Engineer: The target is a DUF7770 domain-containing protein from leotiomyceta: MATQGTQKLLEEHYLLPVTSIRVTIHTLGIFFESDTRSENHTSIYLLTGDKQSVQLNMIKAGPTDVMGTLLRKRCGYDLSNTALKRIDLQAIQGLTVGQVLQLLDQKGRANYKLAPSGMGCRFWVRTMIEDLEAAGYINPSSPIKVNEAIEDLQYNYSKNQAREYDPMEPGTFV

The starting design is a 71-residue minibinder: MSRLTREEYILALEVDDVLQMAYDDREDPDEDPDDMVDAVLDQHRIPVTPEERQYYYDNFRAMIAEAEALR

Backbone model:
């Protein structure tokens, strides 16, 4: 089930096991007078089974919003159709969606103001995976380490050109 | 380099984020991309000129083309 079946996240979903944290870098298109450079957005999918995930996505939902909005969705896919890059961090055995959401709440991570450039979702994602590692939720045997994922997040990705160093701009947790 | 002002560029990124999600989460794979753009702009009450609306139609179709070429 590709993009079908995205749903409101329900309390029953909190019990679902998380096998991996998939950091996903999405294309937003290439219409900015470059024929080759894509604009990116980055989000997190908690993988909960074959073609099943929970997306954590920090966006600015409207042009007048000062604060970002954290969207939490139950998805019937595990790989975005717009993904330019995915980075999988193996979770510890027994980690649940509810544990991840509780960590986010405890750290106040929904309360985020994007960077003045209008970009800042990558810094939010970096902060999330750092929190997960500090909480002991990332499996030490994960083939990709959190510091490697953070380095990969310093780049802009495109289908039609090599990745380009584009250091993330920090937003503000309030 | 984009010919957009900084403010137009930031707005475009915000709108395109919502459109990217709409594409990923679409229930009807045959839905007209232009209708999806119109729905997002109307839902978020984003005032646009006809020229700006055409920009969003073109960009979203380009995003879809890039996304489909990745597969």

Where does it sit?

Analyst: Binder helix 1 crosses the target's strands at H26, L28, H41 and I59, while helix 3 lies against target T27, F31 and K159. Structures and effects on binding are all computed rather than measured, with each verdict reflecting how a model rates its predicted interface.

Engineer: Each round builds on the best design so far, the reference. What does S2V do?

Analyst: Binder S2, in the opening loop, has no stable contact. The variant ranks about level, so the reference stays. Valine reaches target F32, but binder R3's salt bridge to target E33 and binder Y55's contact with target F31 disappear.

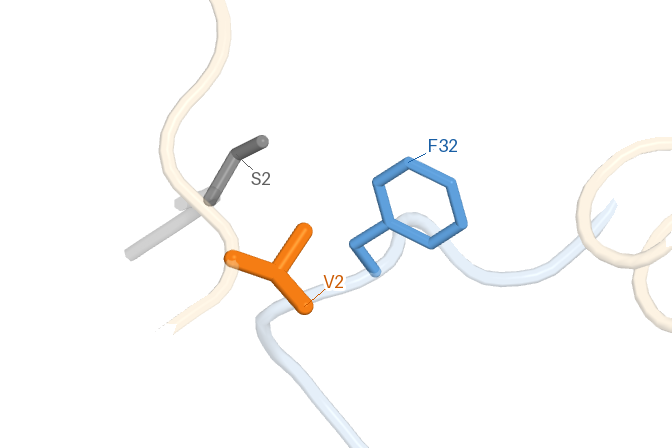
S2V near target F32, with the old side chain gray, the new one orange and target residues blue. Only one of the repeated predictions is pictured each time, with dashes for its possible hydrogen bonds; some don't hold up in repeat predictions, and the text doesn't count them.

Engineer: H44R with E66R?

Analyst: H44 in helix 2 grazes target A61; E66 in helix 3 hydrogen-bonds to target T27, S38 and the K159 backbone. The pair scores far below the reference, with no reliable placement. Charge reversal may disrupt E66's bonds, though either mutation could be responsible.

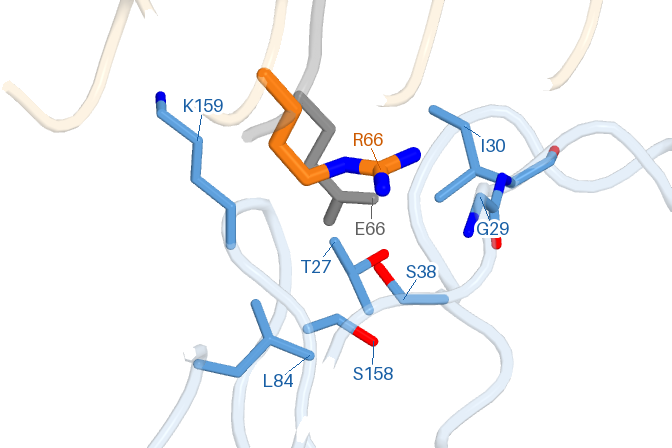
E66R beside target T27, S38 and K159.

Engineer: E14F?

Analyst: E14 in helix 1 forms a salt bridge with target K60. This variant ranks far higher and becomes the reference. Phenylalanine lies along target K60, A61, G62 and P63, suggesting that this loop prefers a broad nonpolar face to a charge partner. Elsewhere, binder D17 gains contact with target L28, while binder M21 loses target L71.

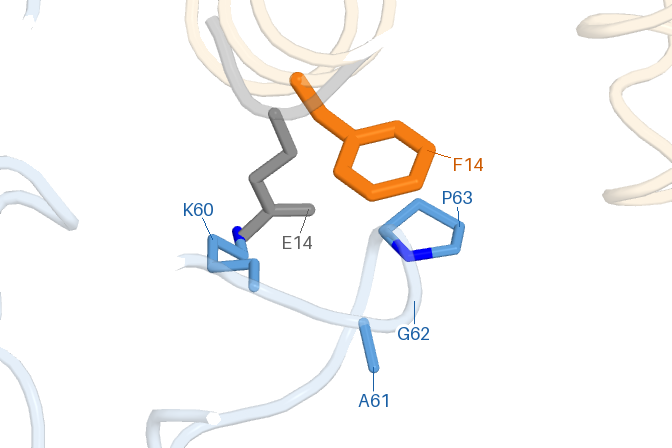
E14F beside target K60, A61, G62 and P63.

Engineer: Q20N with E66Y?

Analyst: Q20 in helix 1 hydrogen-bonds to target H26 and T82 and touches L28; E66 bonds to target T27 and S38. The combination is predicted to be very harmful, leaving the binder's position uncertain. Asparagine may be too short, or tyrosine too bulky, to preserve those bonds.

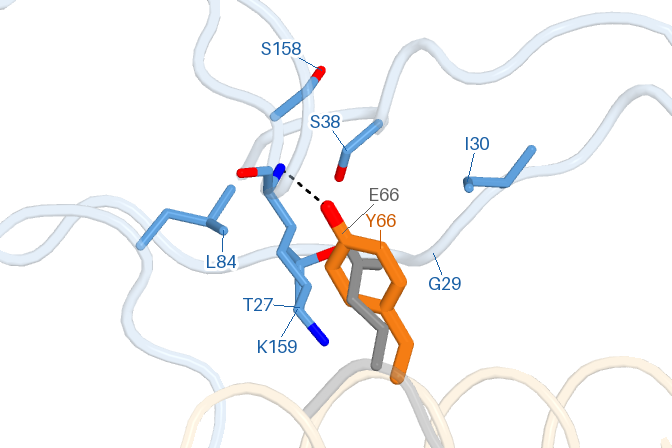
E66Y near target T27, S38 and K159.

Engineer: What about Y23R and H44N?

Analyst: Y23 in helix 1 rests on target T82, and H44 skims the target's A61 to P63 loop. The variant ranks far lower and has no dependable pose. Losing the aromatic packing may matter, but the two effects cannot be separated.

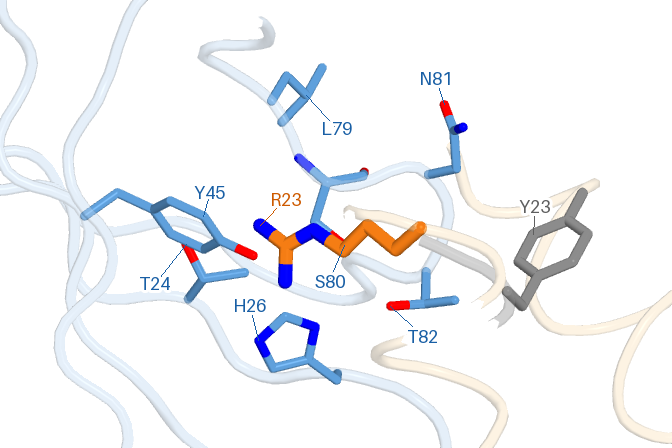
Y23R beside target N81 and T82.

Engineer: I10D with D25L?

Analyst: Both are in helix 1. I10 brushes target K60 and S117; D25 hydrogen-bonds to target T6 and Y77 and pairs with K73's charge. Together the mutations score far below the reference, without a credible complex. Leucine cannot supply those polar interactions, which is one plausible cause.

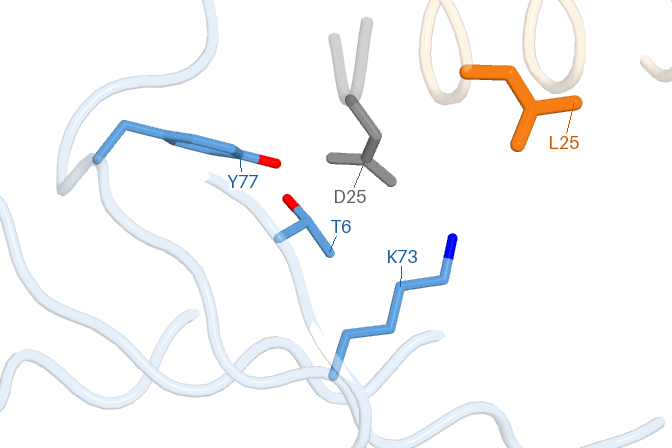
D25L among target T6, K73 and Y77.

Engineer: L13F with D25H?

Analyst: L13 in helix 1 sits against target F31, E39 and M119, and D25 holds its salt bridge to target K73. This pair ranks far lower, its placement unresolved. Phenylalanine might crowd the site, or histidine might fail to replace the negative charge.

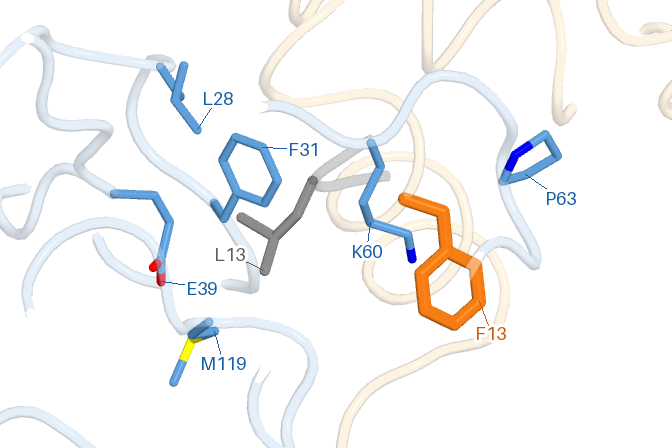
L13F among target F31, E39 and M119.

Engineer: And N59E?

Analyst: N59 in helix 3 only lightly meets target L28, I30 and F31. The mutation is predicted to be strongly harmful. Glutamate contacts target F31, but the binder shifts: its M63 leaves target G29, and its E66 loses the bond to target S38. A charge may be poorly tolerated beside this nonpolar patch.

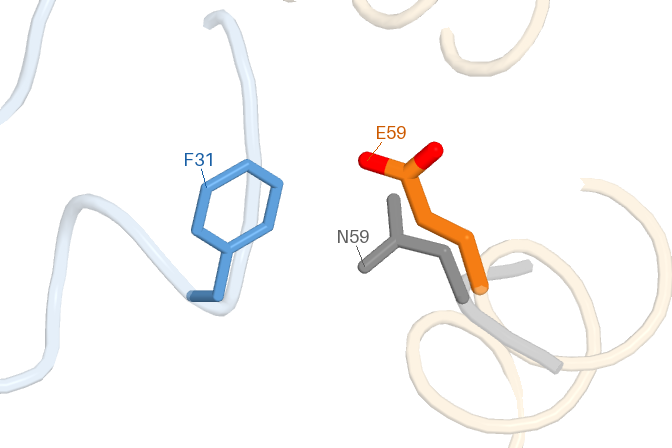
N59E next to target F31.

Engineer: D24Y?

Analyst: D24 in helix 1 hydrogen-bonds to target S80 and T82 and to the backbone of N81 and T82. Tyrosine scores far below it and yields no trustworthy pose. The large ring probably cannot reproduce a compact carboxylate's bonds to this loop.

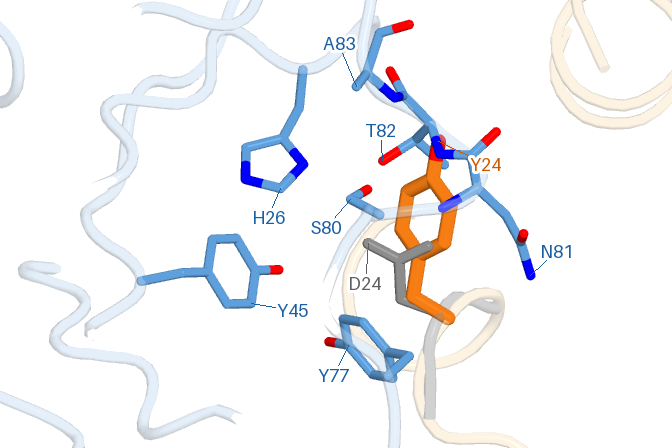
D24Y beside target S80, N81 and T82.

Engineer: F14L with E66N?

Analyst: F14 covers target K60 through P63, while E66 links target T27 and S38. The variant ranks far lower and cannot be placed reliably. Both replacements are smaller, so reduced coverage or reach could explain it, as could the lost charge.

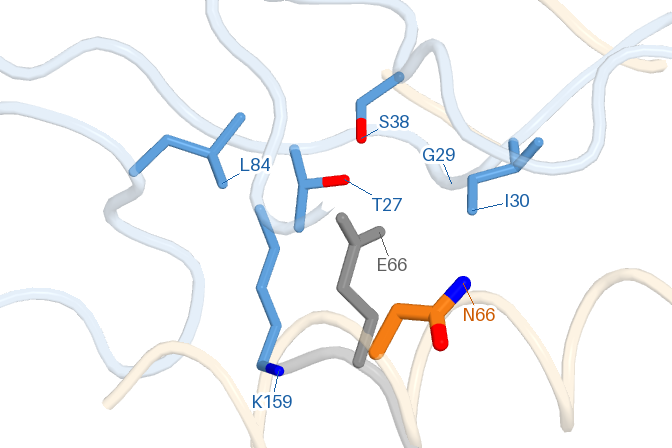
E66N near target T27, S38 and K159.

Engineer: How does M63Y fare?

Analyst: M63 in helix 3 lies over target T27, L28 and G29. The change is predicted to be very harmful. Tyrosine bonds to the target's T27 backbone and touches L28 and T82, but the binder moves, and its D24, D25 and E66 each lose hydrogen bonding. The rigid ring seems to fit less well than flexible methionine.

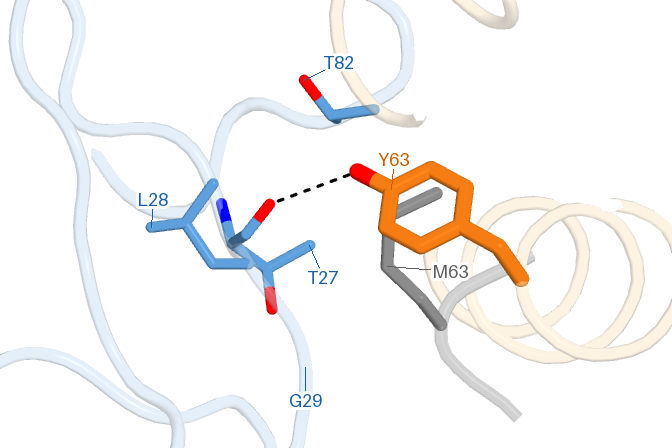
M63Y beside target T27, L28, G29 and T82.

Engineer: A12V with L70W?

Analyst: A12 in helix 1 touches target F31; L70 in helix 3 touches target L84 and K159. The pair scores about even and is not carried forward. Valine retains target F31 and tryptophan retains K159 but not L84, suggesting some tolerance for larger nonpolar residues.

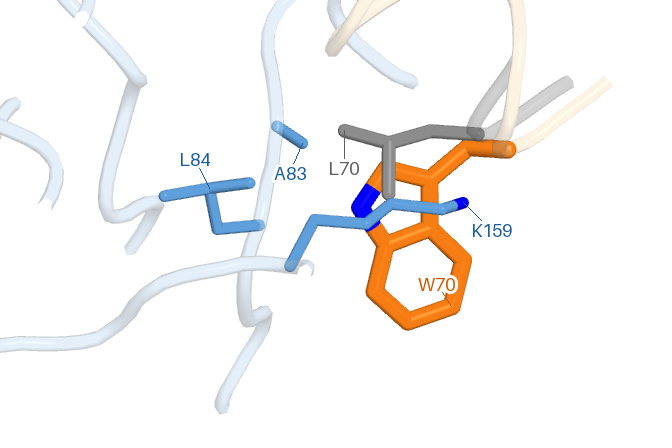
L70W near target A83, L84 and K159.

Engineer: R3I with L70K?

Analyst: R3, in the opening loop, has no persistent contact in this reference; L70 leans on target L84 and K159. The variant ranks far lower, with no clear pose. Lysine beside target K159 could be repelled, although R3I may contribute.

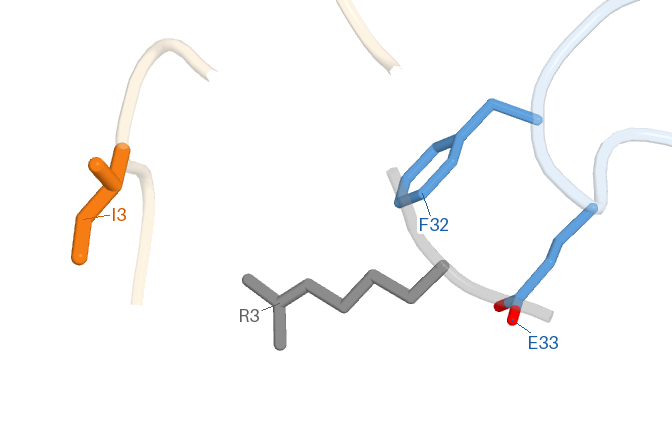
R3I near target F32 and E33.

Engineer: L4G?

Analyst: L4, in the same loop, contacts target F32. The mutation is predicted to be harmless, and the reference is unchanged. Glycine gives up that contact, which apparently contributes little.

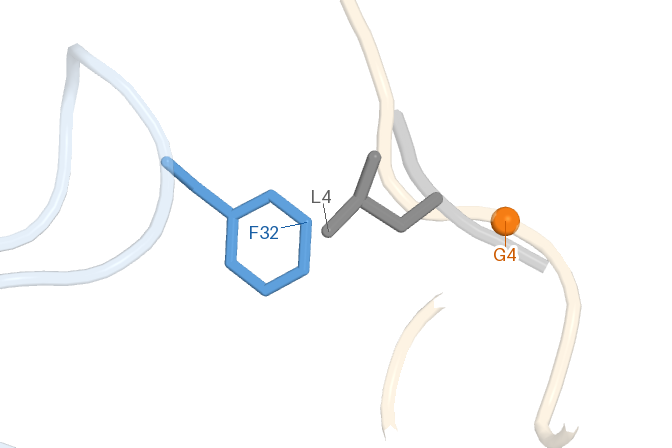
L4G near target F32.

Engineer: S2K?

Analyst: S2 just brushes target E33. Lysine ranks about the same and is not kept. It only grazes target F32, which, like the valine result, suggests a peripheral position.

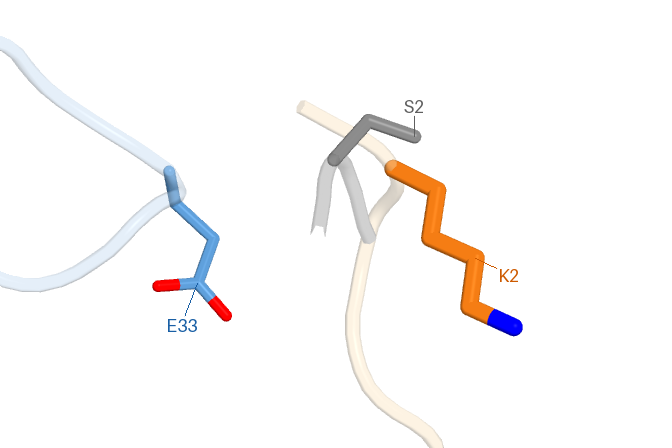
S2K near target E33.

Engineer: D24L?

Analyst: D24 makes the hydrogen bonds to target S80, N81 and T82. Leucine scores far below the reference, leaving no convincing placement. Since tyrosine fares similarly, this loop likely needs a small polar partner.

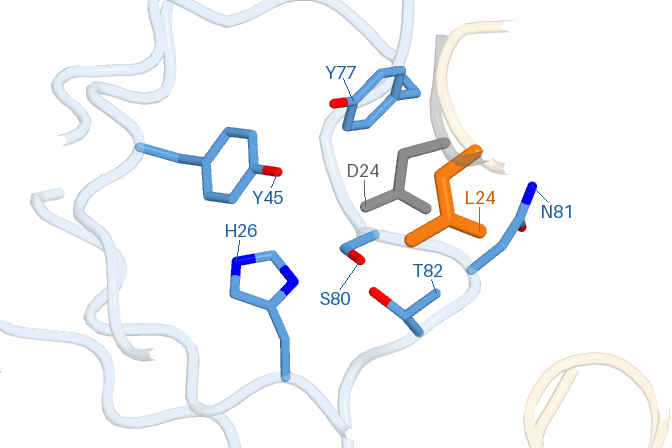
D24L beside target S80, N81 and T82.

Engineer: D16M with D17V?

Analyst: In helix 1, D16 touches target F31, and D17 touches target L28 and H41. The pair scores above the reference and replaces it. Those contacts remain, methionine adds target L28, valine adds target I59, and binder M21 regains target L71, though binder D24 loses its bond to the target's T82 backbone. Nonpolar side chains probably suit this largely hydrophobic surface better than carboxylates, but neither mutation can be credited alone.

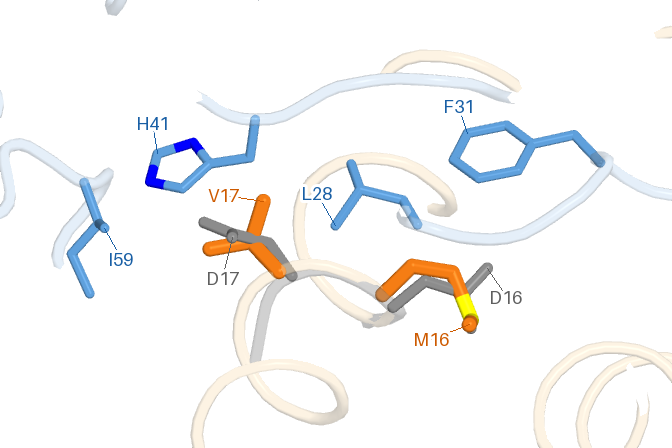
D16M and D17V against target L28, F31, H41 and I59.

Engineer: Which design ranks highest overall?

Analyst: The one carrying E14F, D16M and D17V, which ranks far higher than the start: MSRLTREEYILALFVMVVLQMAYDDREDPDEDPDDMVDAVLDQHRIPVTPEERQYYYDNFRAMIAEAEALR

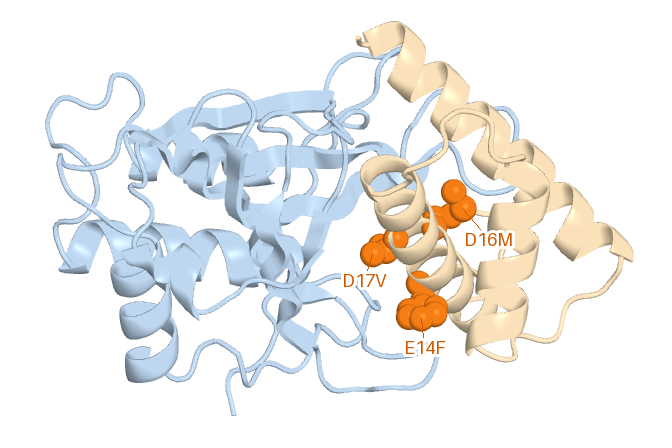
The final complex, target pale blue and binder pale orange, with the E14F, D16M and D17V side chains as orange spheres.

Engineer: What does this target want from a binder?

Analyst: The predictions favor a nonpolar face on helix 1: phenylalanine at 14 against the target's K60 to P63 loop, and methionine and valine together at 16 and 17 over target L28, F31 and I59. They also favor aspartate at 24 for the target's S80 to T82 loop and, on helix 3, neutral asparagine at 59 and flexible methionine at 63.

Binder Q20, D25 and E66 supply polar contacts that look worth keeping, and position 70 seems to prefer a nonpolar residue, though that evidence comes from paired mutations. Binder positions 2 and 4 appear tolerant. The clearest things to avoid are tyrosine or leucine at 24, glutamate at 59 and tyrosine at 63.